Engineer: The target is the DUF3108 domain-containing protein from Paraflavitalea.

Target sequence: MILLTTHIARCQTVFKAGDPSIRYDLIKPGVTLYKIATTDSSGRIMSEFTCRHTVSVNSAKGWLILTQQYQLPDGRSLLDSTIAQISSLAPVRMRMVTTPHFMNMNLDFRAAEVHAVADKGGKKTDTLHKMEEGYFDSNLLDYVFGLLPYKKGFRVTLNTYTFERNGMDPWQVEYVGEDILNSTWGKVTFCYVVKTGNGNLAPDGMTWIEKSTGQVIKRVIPMGKMYYVITKV

Starting minibinder: MKFKLKLKLNDDEKEEMIKFLGKLFEKLLNGEDFTEEEKEYIEEKGFDLEILANEMLYFIALVMTKSKRPISDELIEEFMIFYGIN

A model of the two together, with the target as the first chain:
Amino acid sequence: MILLTTHIARCQTVFKAGDPSIRYDLIKPGVTLYKIATTDSSGRIMSEFTCRHTVSVNSAKGWLILTQQYQLPDGRSLLDSTIAQISSLAPVRMRMVTTPHFMNMNLDFRAAEVHAVADKGGKKTDTLHKMEEGYFDSNLLDYVFGLLPYKKGFRVTLNTYTFERNGMDPWQVEYVGEDILNSTWGKVTFCYVVKTGNGNLAPDGMTWIEKSTGQVIKRVIPMGKMYYVITKV
Amino acid sequence: MKFKLKLKLNDDEKEEMIKFLGKLFEKLLNGEDFTEEEKEYIEEKGFDLEILANEMLYFIALVMTKSKRPISDELIEEFMIFYGIN
């Protein structure tokens, strides 16, 4: 008698760009400011900077454009811009540049491959990375997380492209529950709480998503004895 | 005010620096203090301890935002480029 020596693997749904259950209509143009902090185990802030998200739409081209500007207190910055199709969130291209100009990157997203060109401190690369169709760009993940049809028992895999992984980087997303967050302005925000992570590169984190807008309000990622905390301002 | 250190290293010194900085990155992630020997090495190389630690924390936070990569030699080399250590 074989006593449960066979592992019954849990079947996980892979959500692809263009999946009809994704709430594409929730993304709205606008500017959102995030505060990004690293804290120790006691909650003391060890470092802090900001990221400005700018979402715009080019209706004539069917494009969603996400720009993220990371601003350090000393004037250094990193700017990335991702273009994706509004109707699917399939990525079109991404550009990233730092100020001062030490690093830049350009990605041309195609159906089953990514043309990646980067310059990191004078070290130049020009590469084609193979992909399965229906992937997302990892820079858009916060917006993808906001659009999933969360309910009890919801657990999916998102296939993403990540340059530093030379291609496919699967992310797991699991509905955990709901929560109510109070803002410093007295606003009460009703959130889905989801567990997010890719398992291979970073510990699983918790993400709070406003139910009405799909907007990420807070994310907490444990990193050793520290915590990486993103909060909407 | 200057926010990066420009330091030229040969290949052997670069490998030594990668290992040393990797150790410090792991200590920062674990909330551990640097030893007096580590602090002395930092100062001997011409770094300001507070500036270096802050730069490492900012870089960790930036990396976690962008790619969520683990601490690796490649990540340490990118930090060195970003901080001005060649």

Analyst: All structures and binding changes here are computed predictions, with no measurement to confirm them.

Engineer: The first trial is L62V, in the binder's third helix, where Leu62 rests against the target's Tyr70 and Leu78. What happens?

Analyst: Computed binding goes down, so leucine stays. The mutant has no reliable pose to inspect, but valine is a carbon shorter and may not reach that hydrophobic pair.

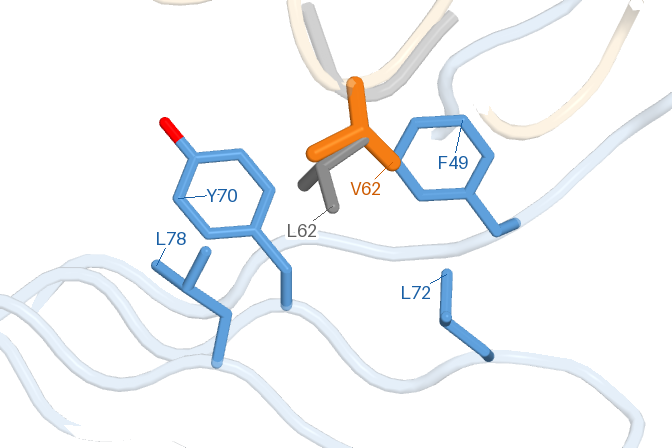
L62V beside target Tyr70 and Leu78, with the old side chain gray, the new one orange and target residues blue. Throughout, dashed lines are the polar contacts of just the one model drawn; the text counts only contacts that most of the models share.

Engineer: In the same helix, Lys66 touches target Tyr70 and Leu78, forms a salt bridge with Asp80 and hydrogen-bonds to Asn139. What does K66T do?

Analyst: The predicted effect is negative, and the parent stands. Threonine's placement is uncertain, though a short, neutral side chain probably cannot replace lysine's long stem and charged tip.

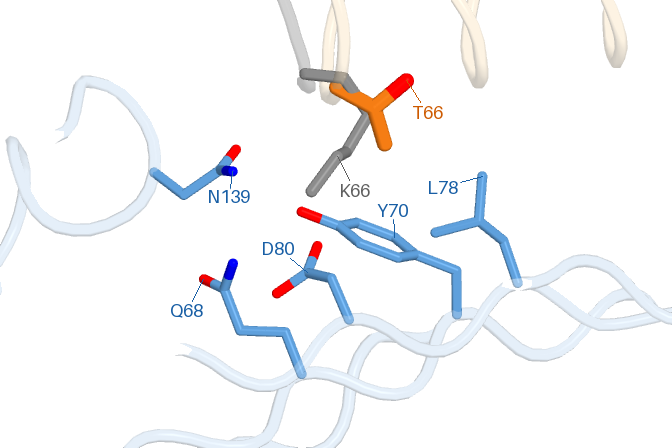
K66T with target Tyr70, Leu78, Asp80 and Asn139.

Engineer: And M64I? Binder Met64 lies against target Ile221, Met223 and Tyr228.

Analyst: It is expected to reduce affinity and is dropped. The new contacts cannot be assigned with confidence. Both residues are hydrophobic, so the site may prefer methionine's flexible, unbranched shape.

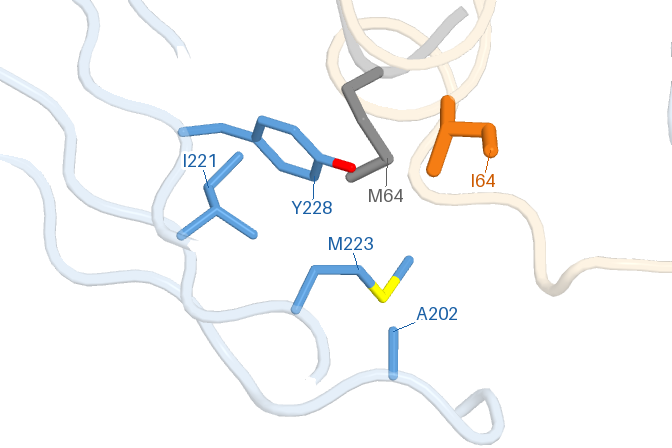
M64I with target Ile221, Met223 and Tyr228.

Engineer: Asn54, also in the third helix, only grazes target Met46. How does N54F fare?

Analyst: It is predicted to be damaging, so asparagine remains. A bulky ring might be hard to accommodate, but without a trustworthy pose the cause is unclear.

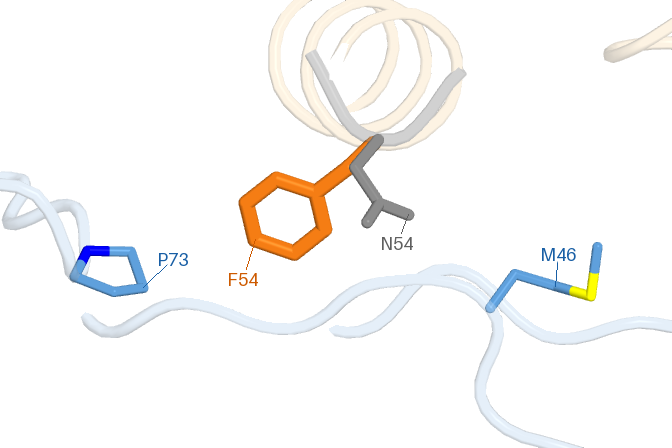
N54F near target Met46 and Pro73.

Engineer: In the binder's first helix, Leu29 contacts target Met223. What about L29K?

Analyst: Computed binding is about the same, and the parent is kept. Lysine still meets Met223, so its hydrocarbon stem may stand in for leucine. Target Tyr228 gains contact with binder Ile60 but loses hydrogen bonds to Ala61 and Thr65.

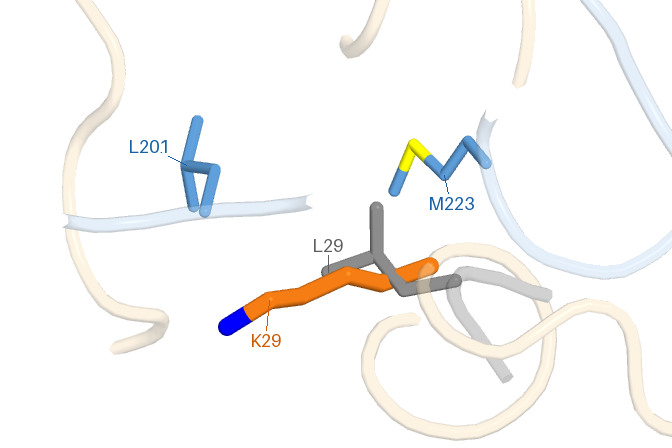
L29K near target Leu201 and Met223, with the old binder laid onto the new pose.

Engineer: Glu55, in the third helix, forms a salt bridge with target Arg76 and sits near the like-charged Asp74. What follows from E55R?

Analyst: Computed binding goes up by a large margin, and this becomes the parent. Arg55 gives up the bridge and now has Arg76 as a like-charged neighbour. Binder Tyr58, Thr65 and Ile81 gain contacts with target Asp74, Ile36 and Met103 respectively, while a contact with target Glu48 and hydrogen bonds to Tyr228 are lost. Relieving the repulsion from Asp74 may let the helix settle better, though the contacts do not fully explain so large a gain.

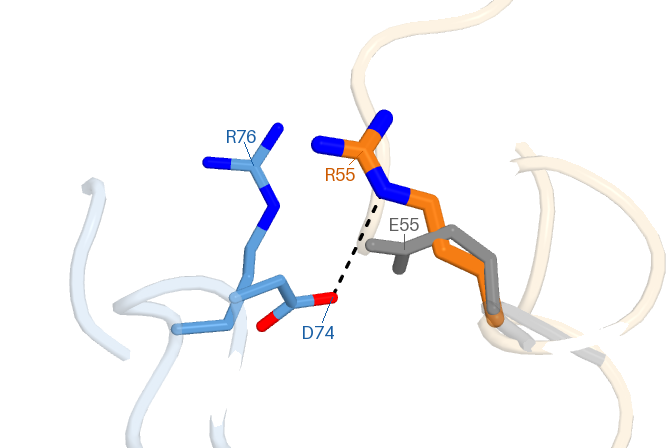
E55R beside target Asp74 and Arg76.

Engineer: One turn along, Tyr58 lies on target Ser47, Pro73 and Asp74. How does Y58W compare with the new parent?

Analyst: It is predicted to be tolerated, with little change, and is not adopted. Tryptophan exchanges Ser47 for target Phe49 and Leu72. Binder Pro70 and Tyr83 lose their packing against target Leu201 and Asp74, which may offset any benefit.

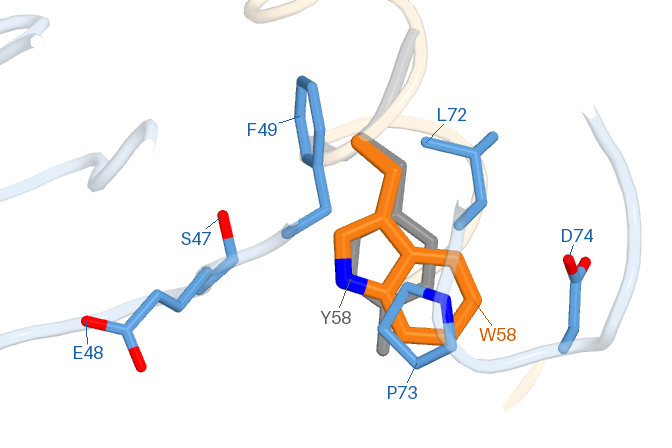
Y58W with target Ser47, Phe49, Leu72, Pro73 and Asp74.

Engineer: Ser67, in the loop after that helix, just brushes target Thr162. What does S67G do?

Analyst: It is expected to enhance affinity and joins E55R in the parent. Glycine itself only skims target Trp171 and Asn198. However, binder Lys68 gains a salt bridge to target Asp204, and Leu62 and Thr65 pick up target Leu78 and Tyr228, while some other packing is lost. Glycine's backbone freedom plausibly lets its neighbours sit better.

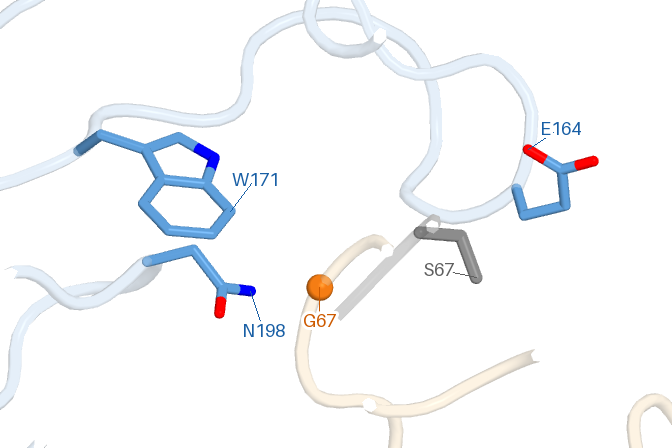
S67G near target Glu164, Trp171 and Asn198.

Engineer: Besides that bridge, Lys68 touches target Met223, hydrogen-bonds to the Pro222 backbone and uses its own backbone to bond with Asn198. What about K68I?

Analyst: Computed binding goes down, so lysine is retained. Isoleucine keeps the Asn198 bond and meets target Ile221, but loses the other partners. Hydrophobic contact apparently cannot make up for the missing amino group.

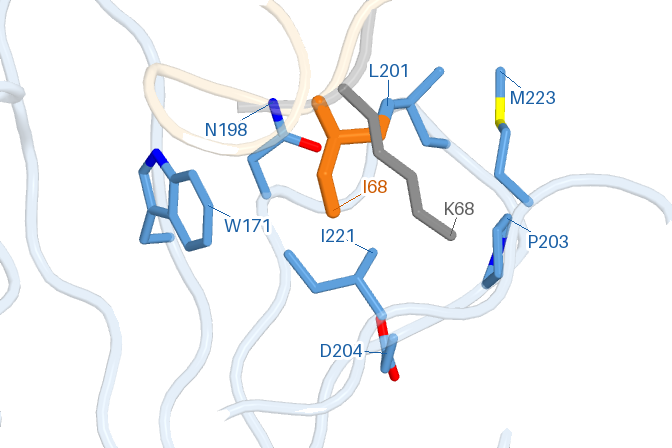
K68I with target Asn198, Asp204, Ile221 and Met223.

Engineer: In this parent, binder Tyr58 touches target Ser47, Leu72, Pro73 and Asp74. How does Y58W fare here?

Analyst: The predicted effect is again neutral, and tyrosine stays. Tryptophan trades Ser47 for target Phe49, and binder Tyr83 again stops packing against Asp74. Either aromatic ring seems adequate for this surface.

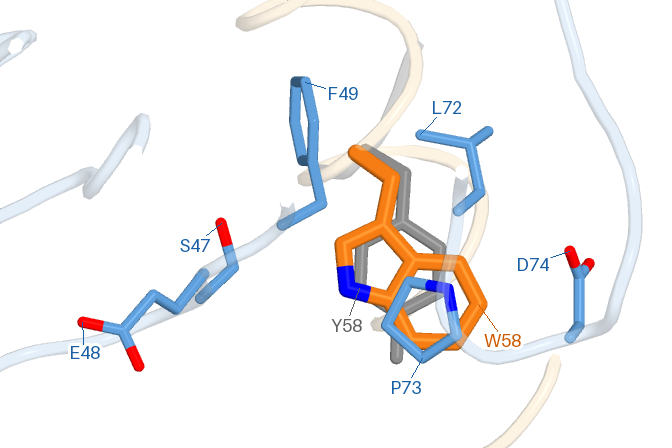
Y58W among target Ser47, Phe49, Leu72, Pro73 and Asp74.

Engineer: Ile51, in the third helix, has no consistent contact with the target. What comes of I51V?

Analyst: Computed binding hardly moves, and the parent stands. Valine makes no lasting contact either, which probably explains the result, although binder Lys68 now reaches target Ile221.

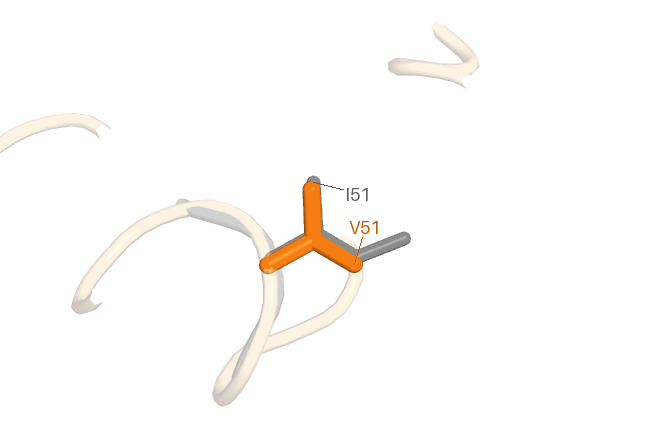
I51V, with no target residue close enough to be drawn.

Engineer: Back in the binder's loop, Arg69 lies against target Glu164 and Arg165. What does R69L do?

Analyst: It is predicted to be severely damaging and is discarded. Leucine makes a backbone hydrogen bond to Arg165 and packs against target Pro203 and Met223 instead. Despite some new contacts nearby, binder Leu62 loses target Leu78, and Thr65 loses target Tyr228 and Ile230. A hydrophobic residue may draw the loop toward a different patch and unsettle the helix.

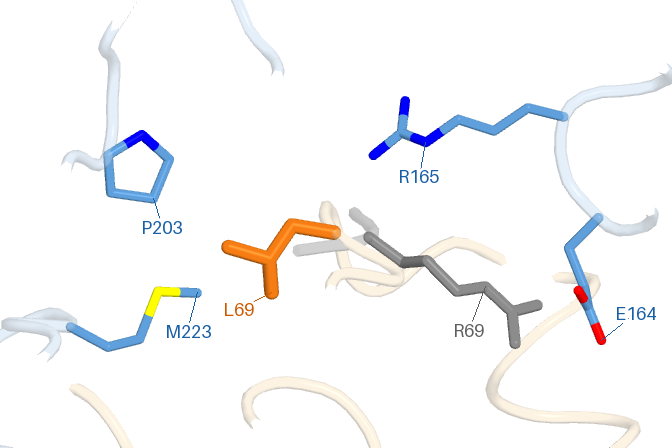
R69L with target Glu164, Arg165, Pro203 and Met223.

Engineer: And T65S? In the parent's third helix, Thr65 touches target Ile221, Tyr228 and Ile230.

Analyst: The mutation is predicted to be tolerated, with no clear gain, so threonine stays. Serine keeps Ile230 and reaches target Ile36, while binder Lys68 picks up Ile221. That redistribution may compensate for the missing methyl group.

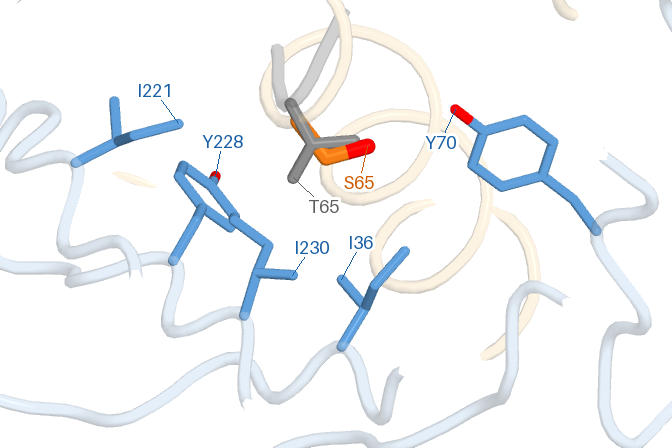
T65S with target Ile36, Ile221, Tyr228 and Ile230.

Engineer: Asn30, in the first helix, makes glancing contact with target Gly224 and Lys225. What about N30Q?

Analyst: Expected affinity is essentially unchanged, and the mutation is not kept. Glutamine touches the same pair just as lightly, so a longer amide seems to add nothing.

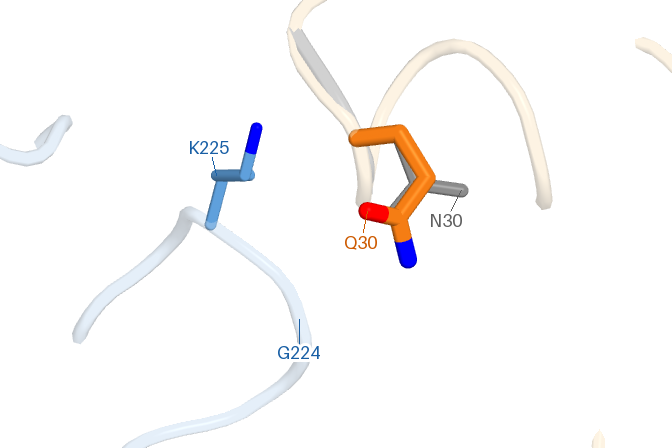
N30Q near target Gly224 and Lys225.

Engineer: Binder Leu62 sits against target Tyr70 and Leu78 in this parent. How does L62R fare?

Analyst: The predicted effect is strongly negative, so leucine remains. Arginine touches the same pair, but binder Tyr58 and Tyr83 lose their packing with target Asp74, as does Thr65 with Tyr228. A long, charged side chain in this hydrophobic patch probably disturbs the surrounding fit. Together with the valine result, this suggests that both size and nonpolar character matter.

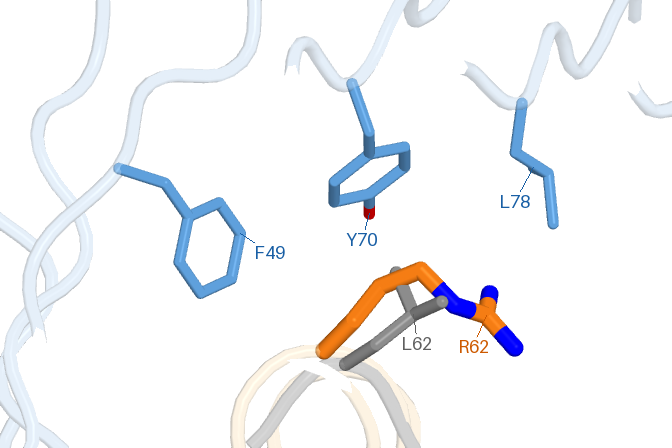
L62R with target Phe49, Tyr70 and Leu78.

Engineer: Which design is best overall?

Analyst: The one carrying E55R and S67G. Its computed binding is far better than the starting design's, and its interface is modelled with confidence.

Final sequence: MKFKLKLKLNDDEKEEMIKFLGKLFEKLLNGEDFTEEEKEYIEEKGFDLEILANRMLYFIALVMTKGKRPISDELIEEFMIFYGIN

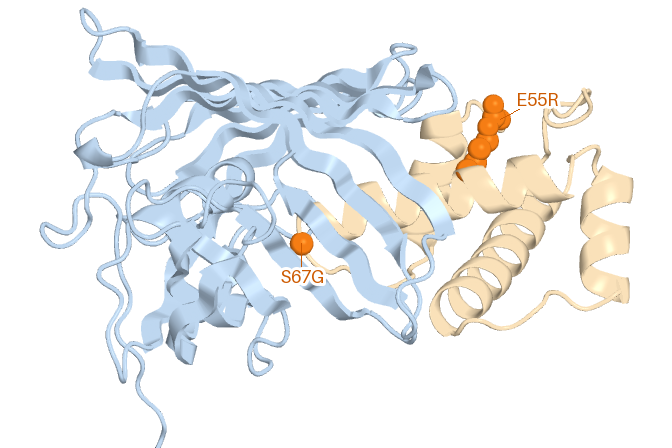
The final complex, with the target pale blue, the binder pale orange and the changes E55R and S67G as orange spheres.

Engineer: What does this target want from a binder?

Analyst: The predictions favor a helix with a largely hydrophobic face: Leu62 against target Tyr70 and Leu78, flexible Met64 against target Met223 and Tyr228, and an aromatic ring at 58 over target Pro73 and Asp74. Position 65 accepts threonine or serine. Binder Ile81, Phe82 and Tyr83 add contacts from the fourth helix, but no trial tests them.

Around that face, they favor Lys66 reaching target Asp80 and Asn139, and arginine over glutamate at 55. In the loop, they favor glycine at 67, Lys68 paired with target Asp204, and Arg69 beside target Glu164.

They argue against shortening or charging Leu62, putting isoleucine at 64 or phenylalanine at 54, and trading the long, basic side chains at 66, 68 and 69 for shorter, neutral ones. The mutations tried at 29, 30 and 51 make little predicted difference.